User: The target is a HipA N-terminal domain-containing protein from Actinomycetes: MTDLEALRRVRGADVYKAGCLAASITRAKGGGTEFAYLPGYSGDPVASTLPVDAAPVISASGSVPAFFAGLLPEGHRLTVLRRAVKTSVNDELSLLLAVGADAPGDVQVYPSADSS

The starting minibinder has 82 residues: SEESRERLRRMVYYLRPLLENYFNSGGKVSPEEIIEYAARRASRLKDPEKRRELLEVFRDAVLGRIKSLDEFERIALKIADQ

Predicted complex (target, then binder):
Amino acid sequence: MTDLEALRRVRGADVYKAGCLAASITRAKGGGTEFAYLPGYSGDPVASTLPVDAAPVISASGSVPAFFAGLLPEGHRLTVLRRAVKTSVNDELSLLLAVGADAPGDVQVYPSADSS
Amino acid sequence: SEESRERLRRMVYYLRPLLENYFNSGGKVSPEEIIEYAARRASRLKDPEKRRELLEVFRDAVLGRIKSLDEFERIALKIADQ
Repeated sequence: MTDLEALRRVRGADVYKAGCLAASITRAKGGGTEFAYLPGYSGDPVASTLPVDAAPVISASGSVPAFFAGLLPEGHRLTVLRRAVKTSVNDELSLLLAVGADAPGDVQVYPSADSS
Repeated sequence: SEESRERLRRMVYYLRPLLENYFNSGGKVSPEEIIEYAARRASRLKDPEKRRELLEVFRDAVLGRIKSLDEFERIALKIADQ
């Protein structure tokens, strides 16, 4: 049985672009997240709003960058997902980890390789 | 245990593309930087001897002592499967 509640304890995510390891999202001090391209990544940007040479992106209040928030389901499906993950606060990283491996398009998100 | 081996294999499959990023960087990332990054990512592995061995193979690959990404993966998977 997949334990979706455990996703709240996952500290980070590995982001793939077109099958290539591109970036990480990690929980940041103060309750947000940090998106950063990995050292040496030279492929396409994950999204046009996330250029490869940009500084890391800090998102506050349990958020992820808008591109990744856009991968989450909407409306009723989001409500069901929040219940399955059992989050009582905004925790977009946990929600992203629940759906990110199956996201449409060429960006997939997995629990960090050093998690489990 | 089989769980421990699975975790090591996942780390090998992560380290291979990380090494590829380093080689494709064209000097943007120093050997020391990528070796330290790999060590941080591997720090949660619970078998310290295998963790040390895996990181030594990664270091050897970064320093040009291993001929290819395929050779790195093959050597690293042998450590994981011991």

Where does it sit?

Model: Its first two helices cover target strand residues Asp14, Tyr16, Leu21 and Ser24, the loop from Leu38 to Ser42, and the tail from Ser112 to Ser116, with Arg11 nearby. All structures and binding effects here are computed predictions, not experimental findings.

User: What happens in the first round, with lysine in place of Leu18 and glutamine in place of Asn24 on the binder?

Model: Both sit in helix 1, where Leu18 grazes target Leu21 and Leu38, and Asn24 grazes target Ser42. The pair is strongly disfavored by the calculation, and no reliable pose emerges. A charge beside two leucines may be costly, but neither edit is tested alone.

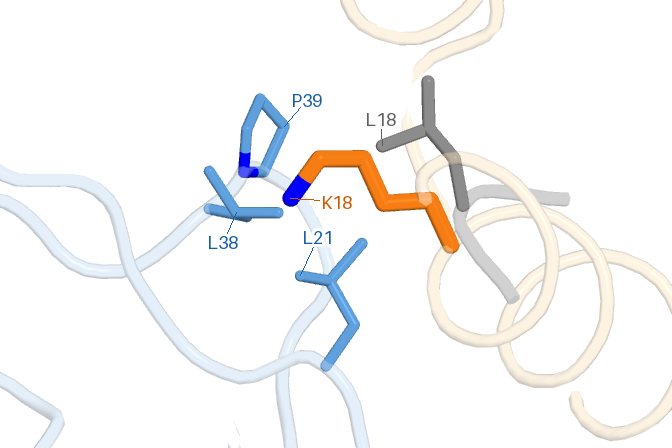
Lysine in place of Leu18, overlaid on the earlier pose near target Leu21, Leu38 and Pro39, with the old side chain gray, the new one orange and target residues blue. These views use one predicted model apiece and draw its polar contacts as dashes; the discussion ignores those that don't recur across predictions.

User: What about methionine in place of Arg7 and phenylalanine in place of Ile34?

Model: Arg7 in helix 1 rests against target Ser116, and Ile34 in helix 2 against target Pro39. Predicted affinity decreases sharply, and the binder's placement becomes uncertain. Losing a positive charge near the acidic tail or crowding the proline could be responsible.

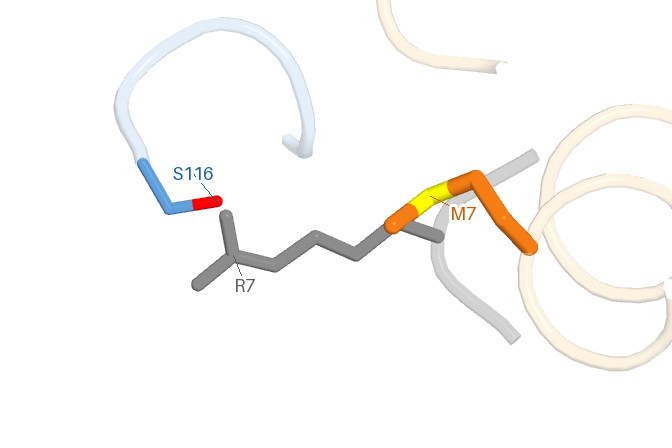
Methionine in place of Arg7, beside target Ser116.

User: And tryptophan in place of each of Met11, Asn24 and Tyr37?

Model: Met11 in helix 1 lies on target Ala113 and Asp114, Asn24 skims target Ser42, and Tyr37 in helix 2 covers target Leu38 and Pro39. The set is predicted to be highly damaging. There is no dependable pose to inspect, though three bulky rings may simply not fit.

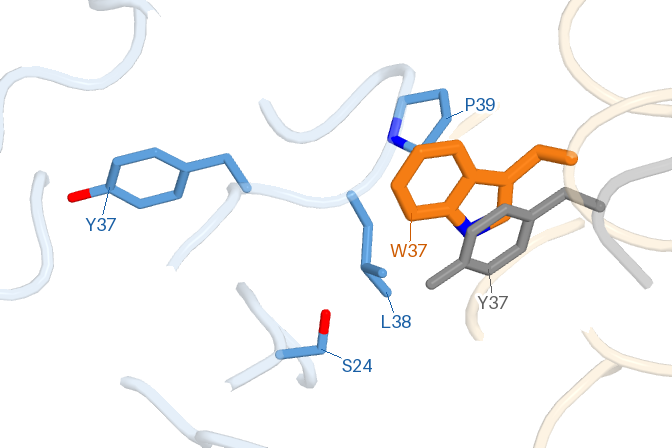
Tryptophan in place of binder Tyr37, with the target's Ser24, Tyr37, Leu38 and Pro39.

User: How about phenylalanine in place of both Arg10 and Met11, with glutamine in place of Asn21?

Model: Along helix 1, Arg10 brushes target Ala113 and Ser115, and Met11 lies on the same tail. Asn21 hydrogen-bonds to the backbone of target Leu21 and touches target Gly40 and Tyr41. Predicted affinity is far lower, with no settled placement. Glutamine may be too long for that backbone bond, although the new rings could also be at fault.

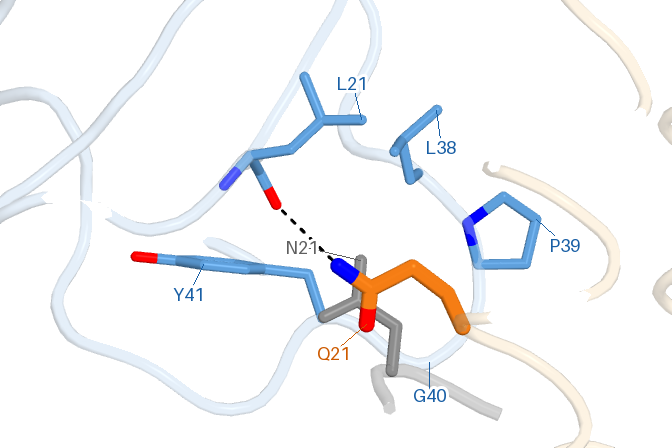
Glutamine in place of Asn21, near target Leu21, Gly40 and Tyr41.

User: What does aspartate in place of Pro17 do?

Model: Pro17, within helix 1, leans on target Leu21. Predicted affinity increases greatly, and this design replaces the start as the incumbent. Asp17 keeps the leucine contact and also touches and hydrogen-bonds to target Tyr16. Elsewhere, binder Asn24 gains a backbone hydrogen bond to target Ser42, while binder Asn21 loses contact with target Gly40. A carboxylate is a good partner for a tyrosine hydroxyl, and removing proline may also steady the helix.

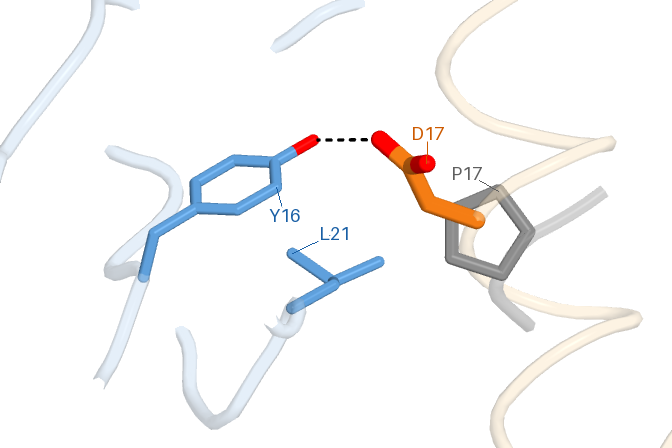
Aspartate in place of Pro17, beside target Tyr16 and Leu21.

User: And valine in place of Ile79?

Model: Ile79, in helix 4, has no lasting contact with the target. The edit is predicted to be neutral and is not kept. Valine makes no contact either, and the salt bridge from binder Arg41 to target Asp114 drops out without evident cost.

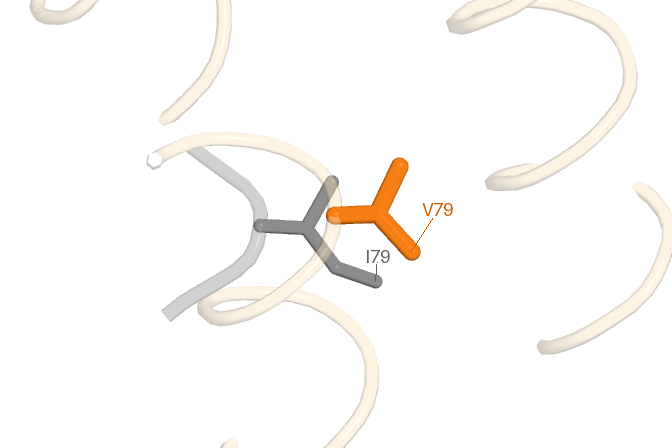
Valine in place of Ile79, with no target residue close enough to show.

User: What about arginine in place of Tyr14, asparagine in place of Asp17 and serine in place of Arg44?

Model: Tyr14 in helix 1 sits against target Asp14, Leu21 and Ala113, and Asp17 bonds to target Tyr16. Loop residue Arg44 touches target Asp114 and the like-charged target Arg11. The calculation strongly disfavors the trio and gives no trustworthy pose. Lost aromatic packing or a weaker bond to the tyrosine might explain it.

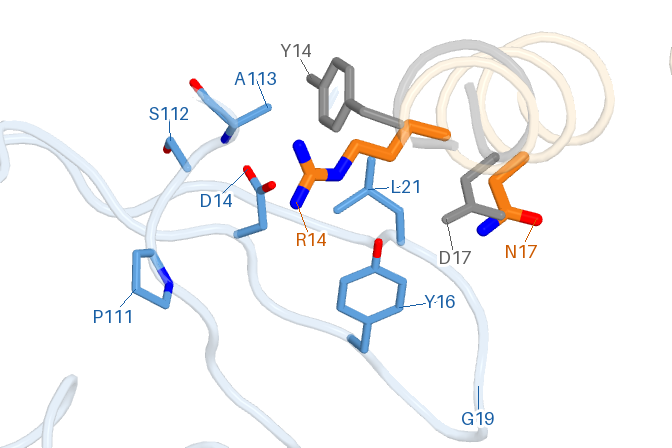
Arginine in place of Tyr14 and asparagine in place of Asp17, near target Asp14, Tyr16, Leu21 and Ala113.

User: This round has proline in place of Lys28, aspartate in place of Glu33 and methionine in place of Arg41. How does it fare?

Model: Loop residue Lys28 makes no steady contact, and Glu33 in helix 2 just reaches target Pro39. Arg41, also in helix 2, forms salt bridges with target Asp14 and Asp114 and a hydrogen bond with target Ser112. The combination is predicted to be severely deleterious, leaving the pose unresolved. Uncharged methionine cannot make those bridges, a plausible cause that this round does not isolate.

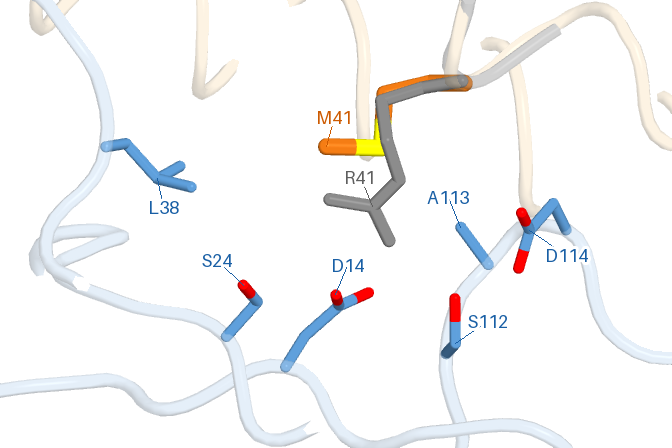
Methionine in place of Arg41, overlaid on the earlier pose near target Asp14, Ser112 and Asp114.

User: What about isoleucine in place of Ser4 and phenylalanine in place of Tyr14?

Model: Ser4, early in helix 1, is off the interface, while Tyr14 meets target Asp14, Leu21 and Ala113. The pair is predicted to be beneficial and joins the incumbent. Ile4 makes no steady contact. Phe14 keeps the ring's partners and adds target Leu38, though binder Arg41 loses its bond to target Ser112. A ring without a hydroxyl may suit the two leucines better, but the credit cannot be divided between the edits.

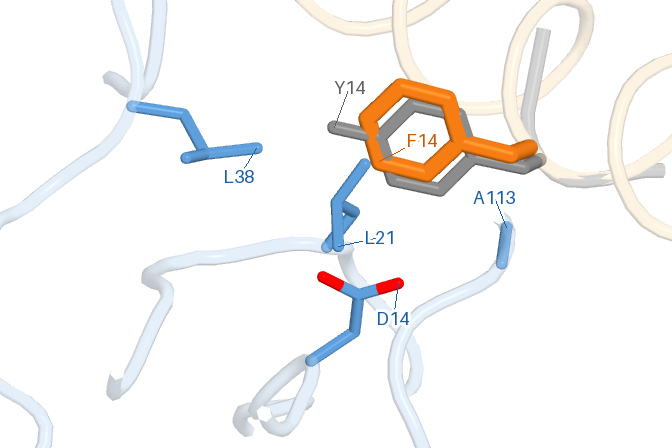
Phenylalanine in place of Tyr14, among target Asp14, Leu21, Leu38 and Ala113.

User: And glutamine in place of Val29 with glutamate in place of Arg41?

Model: Val29, in the loop after helix 1, rests on target Pro39 and Gly40, and Arg41 bridges target Asp14 and Asp114. Predicted affinity decreases steeply, and no convincing pose remains. Glutamate would probably repel both aspartates, though the loop edit may contribute.

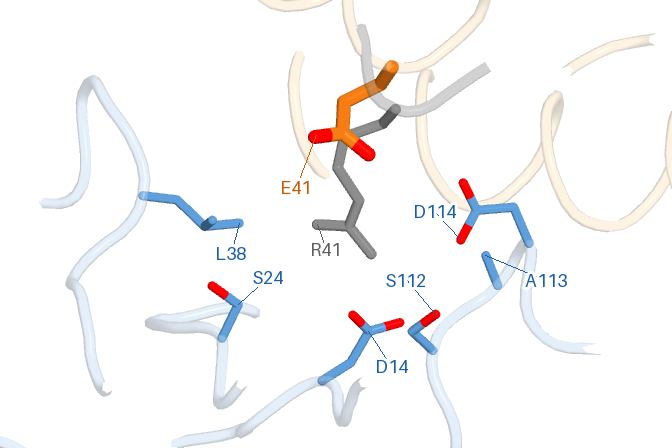
Glutamate in place of Arg41, near target Asp14 and Asp114.

User: What does valine in place of Ile34 do?

Model: Ile34 touches target Pro39. The edit is predicted to be tolerated, with no real change, so the incumbent stays. The shorter valine loses that contact, and binder Arg10 loses a hydrogen bond to the backbone of target Ser112, suggesting that neither is essential.

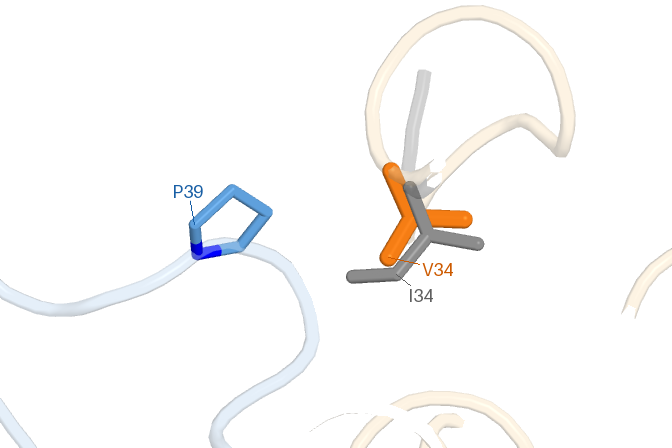
Valine in place of Ile34, beside target Pro39.

User: How about leucine in place of Ser25 and lysine in place of Arg44?

Model: Ser25, at the end of helix 1, lies against target Gly40, and Arg44 now only grazes target Asp114. Predicted affinity is much lower. Leu25 meets target Tyr41 instead, while Lys44 keeps the glancing contact. Binder Arg41 regains its bond to target Ser112, but binder Phe14, Asn24 and Ile34 lose target Leu38, Ser42 and Pro39, respectively. The larger leucine may push the binder off this loop, though it is not tested alone.

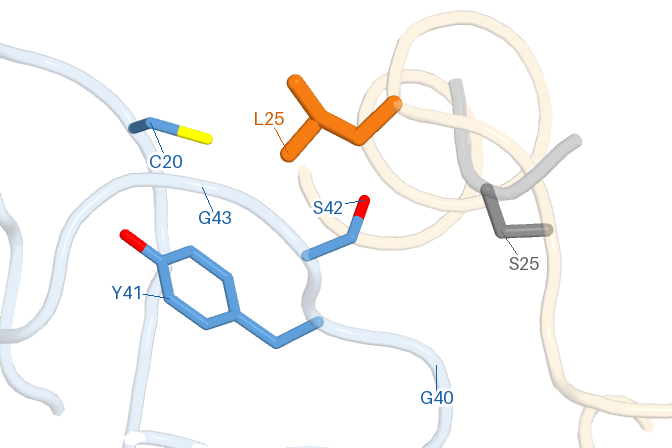
Leucine in place of Ser25, near target Gly40, Tyr41 and Ser42.

User: What about isoleucine in place of Arg7, alanine in place of Arg10 and tyrosine in place of Arg41?

Model: Arg7 touches target Ser116, Arg10 bonds to the backbone of target Ser112 and Ser115, and Arg41 pairs with the two target aspartates. These edits are predicted to be very damaging, and the binder cannot be placed reliably. Removing three arginines probably strips away much of its attraction to this acidic surface.

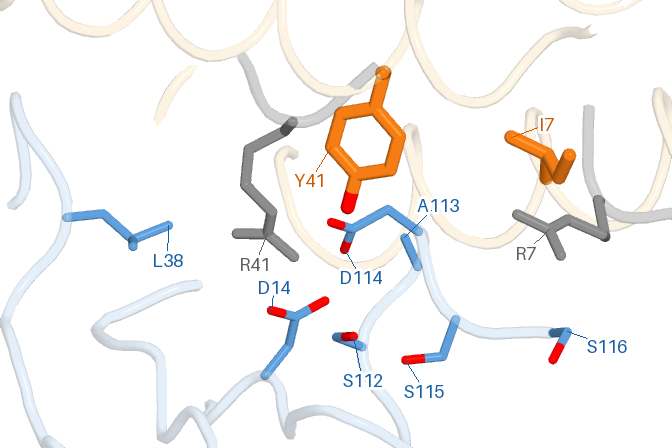
Tyrosine in place of Arg41 and isoleucine in place of Arg7, overlaid on the earlier pose near target Asp14, Asp114 and Ser116.

User: And glutamate in place of Arg41 by itself?

Model: Arg41 holds the salt bridges to target Asp14 and Asp114. The edit is heavily disfavored by the calculation, with no credible pose. Charge reversal here is enough on its own, presumably because attraction becomes repulsion.

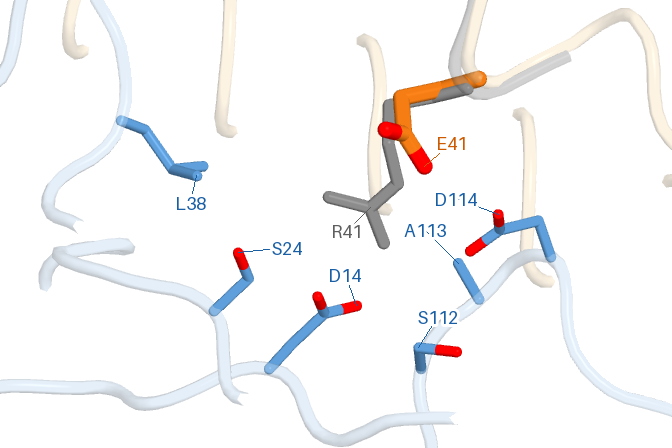
Glutamate in place of Arg41, overlaid on the earlier pose beside target Asp14 and Asp114.

User: What does aspartate in place of Glu2 do?

Model: Glu2, at the start of helix 1, has no steady target partner. Predicted affinity is about the same, and the edit is not kept. Aspartate retains the charge and likewise stays off the interface.

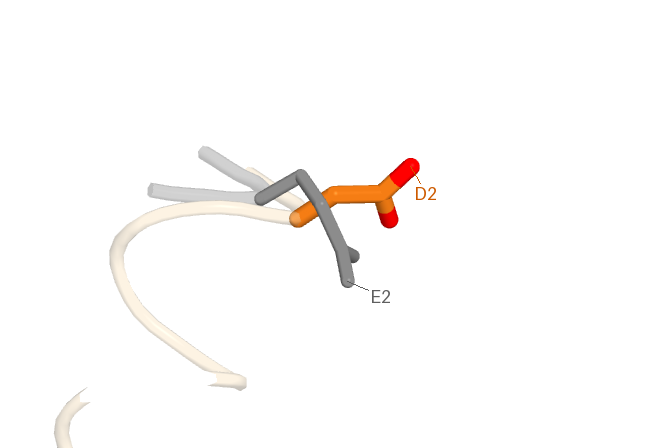
Aspartate in place of Glu2, with no target residue near enough to draw.

User: How about glutamine in place of Leu8, tyrosine in place of Phe23 and glutamine in place of Glu56?

Model: Leu8 and Phe23 are in helix 1 and Glu56 is in helix 3, all without lasting target contacts. The set is predicted to be advantageous and enters the incumbent. The new residues make no steady contacts either, and binder Arg10 loses its bond to target Ser112, so the contacts do not explain the gain.

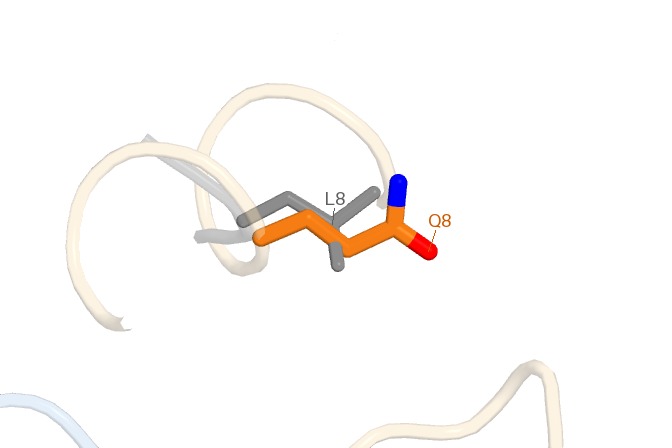
Glutamine in place of Leu8, with no target residue in drawing range.

User: And glutamate in place of Ser25 with phenylalanine in place of Ile34?

Model: Ser25 meets target Gly40, and Ile34 meets target Pro39. Predicted affinity decreases markedly. Glu25 still touches the glycine and Phe34 touches both residues, but binder Asn24 loses its backbone bond to target Ser42. Extra bulk at either position may spoil the close fit to this loop.

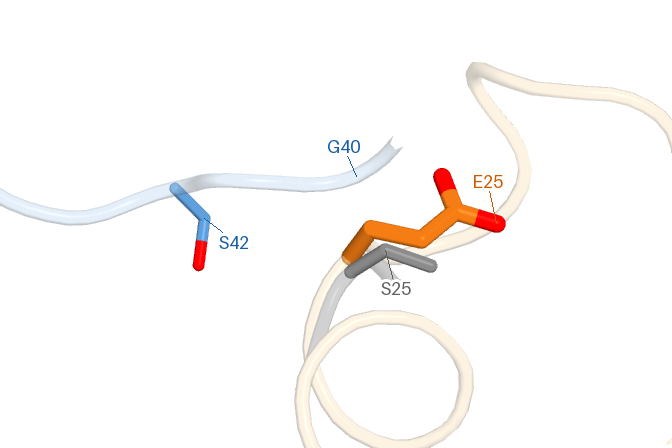
Glutamate in place of Ser25, near target Gly40 and Ser42.

User: What about glutamine in place of Val29 alone?

Model: Val29 lies against target Pro39 and Gly40. The edit is predicted to be strongly deleterious. Gln29 hydrogen-bonds to the proline's backbone and still touches the glycine, but binder Phe14, Asn21 and Asn24 lose target Leu38, Gly40 and Ser42, respectively. The new bond seems to come at the expense of the surrounding fit.

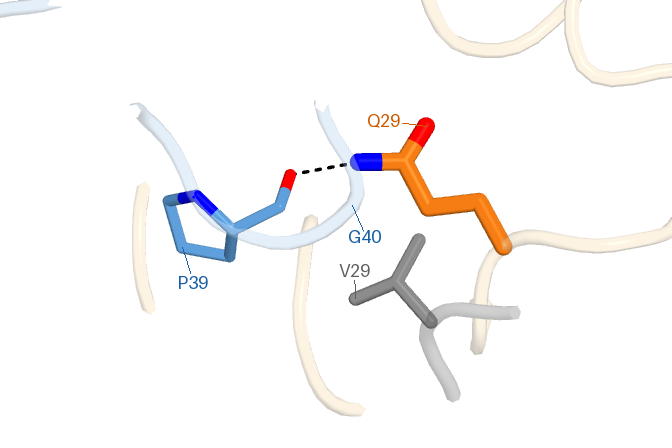
Glutamine in place of Val29, beside target Pro39 and Gly40.

User: Which design is best overall?

Model: The incumbent from round 16, whose predicted affinity is far higher than the starting design's: SEEIRERQRRMVYFLRDLLENYYNSGGKVSPEEIIEYAARRASRLKDPEKRRELLQVFRDAVLGRIKSLDEFERIALKIADQ

It carries isoleucine in place of Ser4, glutamine in place of Leu8, phenylalanine in place of Tyr14, aspartate in place of Pro17, tyrosine in place of Phe23 and glutamine in place of Glu56.

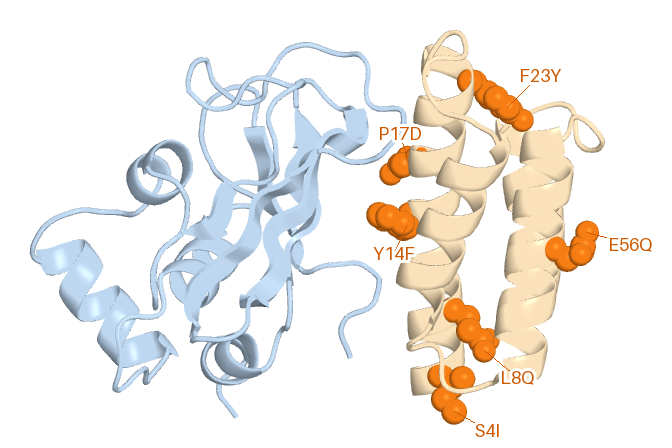
The whole final complex, with the target pale blue, the binder pale orange and side chains that differ from the start as orange spheres.

User: What does this target want from a binder?

Model: The predictions favor aspartate at binder position 17 to bond with target Tyr16, and arginine at 41 facing target Asp14 and Asp114. They also favor phenylalanine at 14 against target Leu21 and Leu38, although that evidence comes from paired edits. In the best model, binder Arg7, Arg10 and Met11 hold the target's tail, Asn21 bonds to the backbone of target Leu21, and Tyr37 covers target Leu38 and Pro39, but none of these is tested singly.

Along the target loop from Pro39 to Ser42, the predictions favor compact binder side chains: serine at 25, valine at 29, and isoleucine or valine at 34. They disfavor a negative charge at 41, glutamine at 29, and combinations that remove the arginines holding the tail or add bulk against the loop, even when that bulk makes a new contact.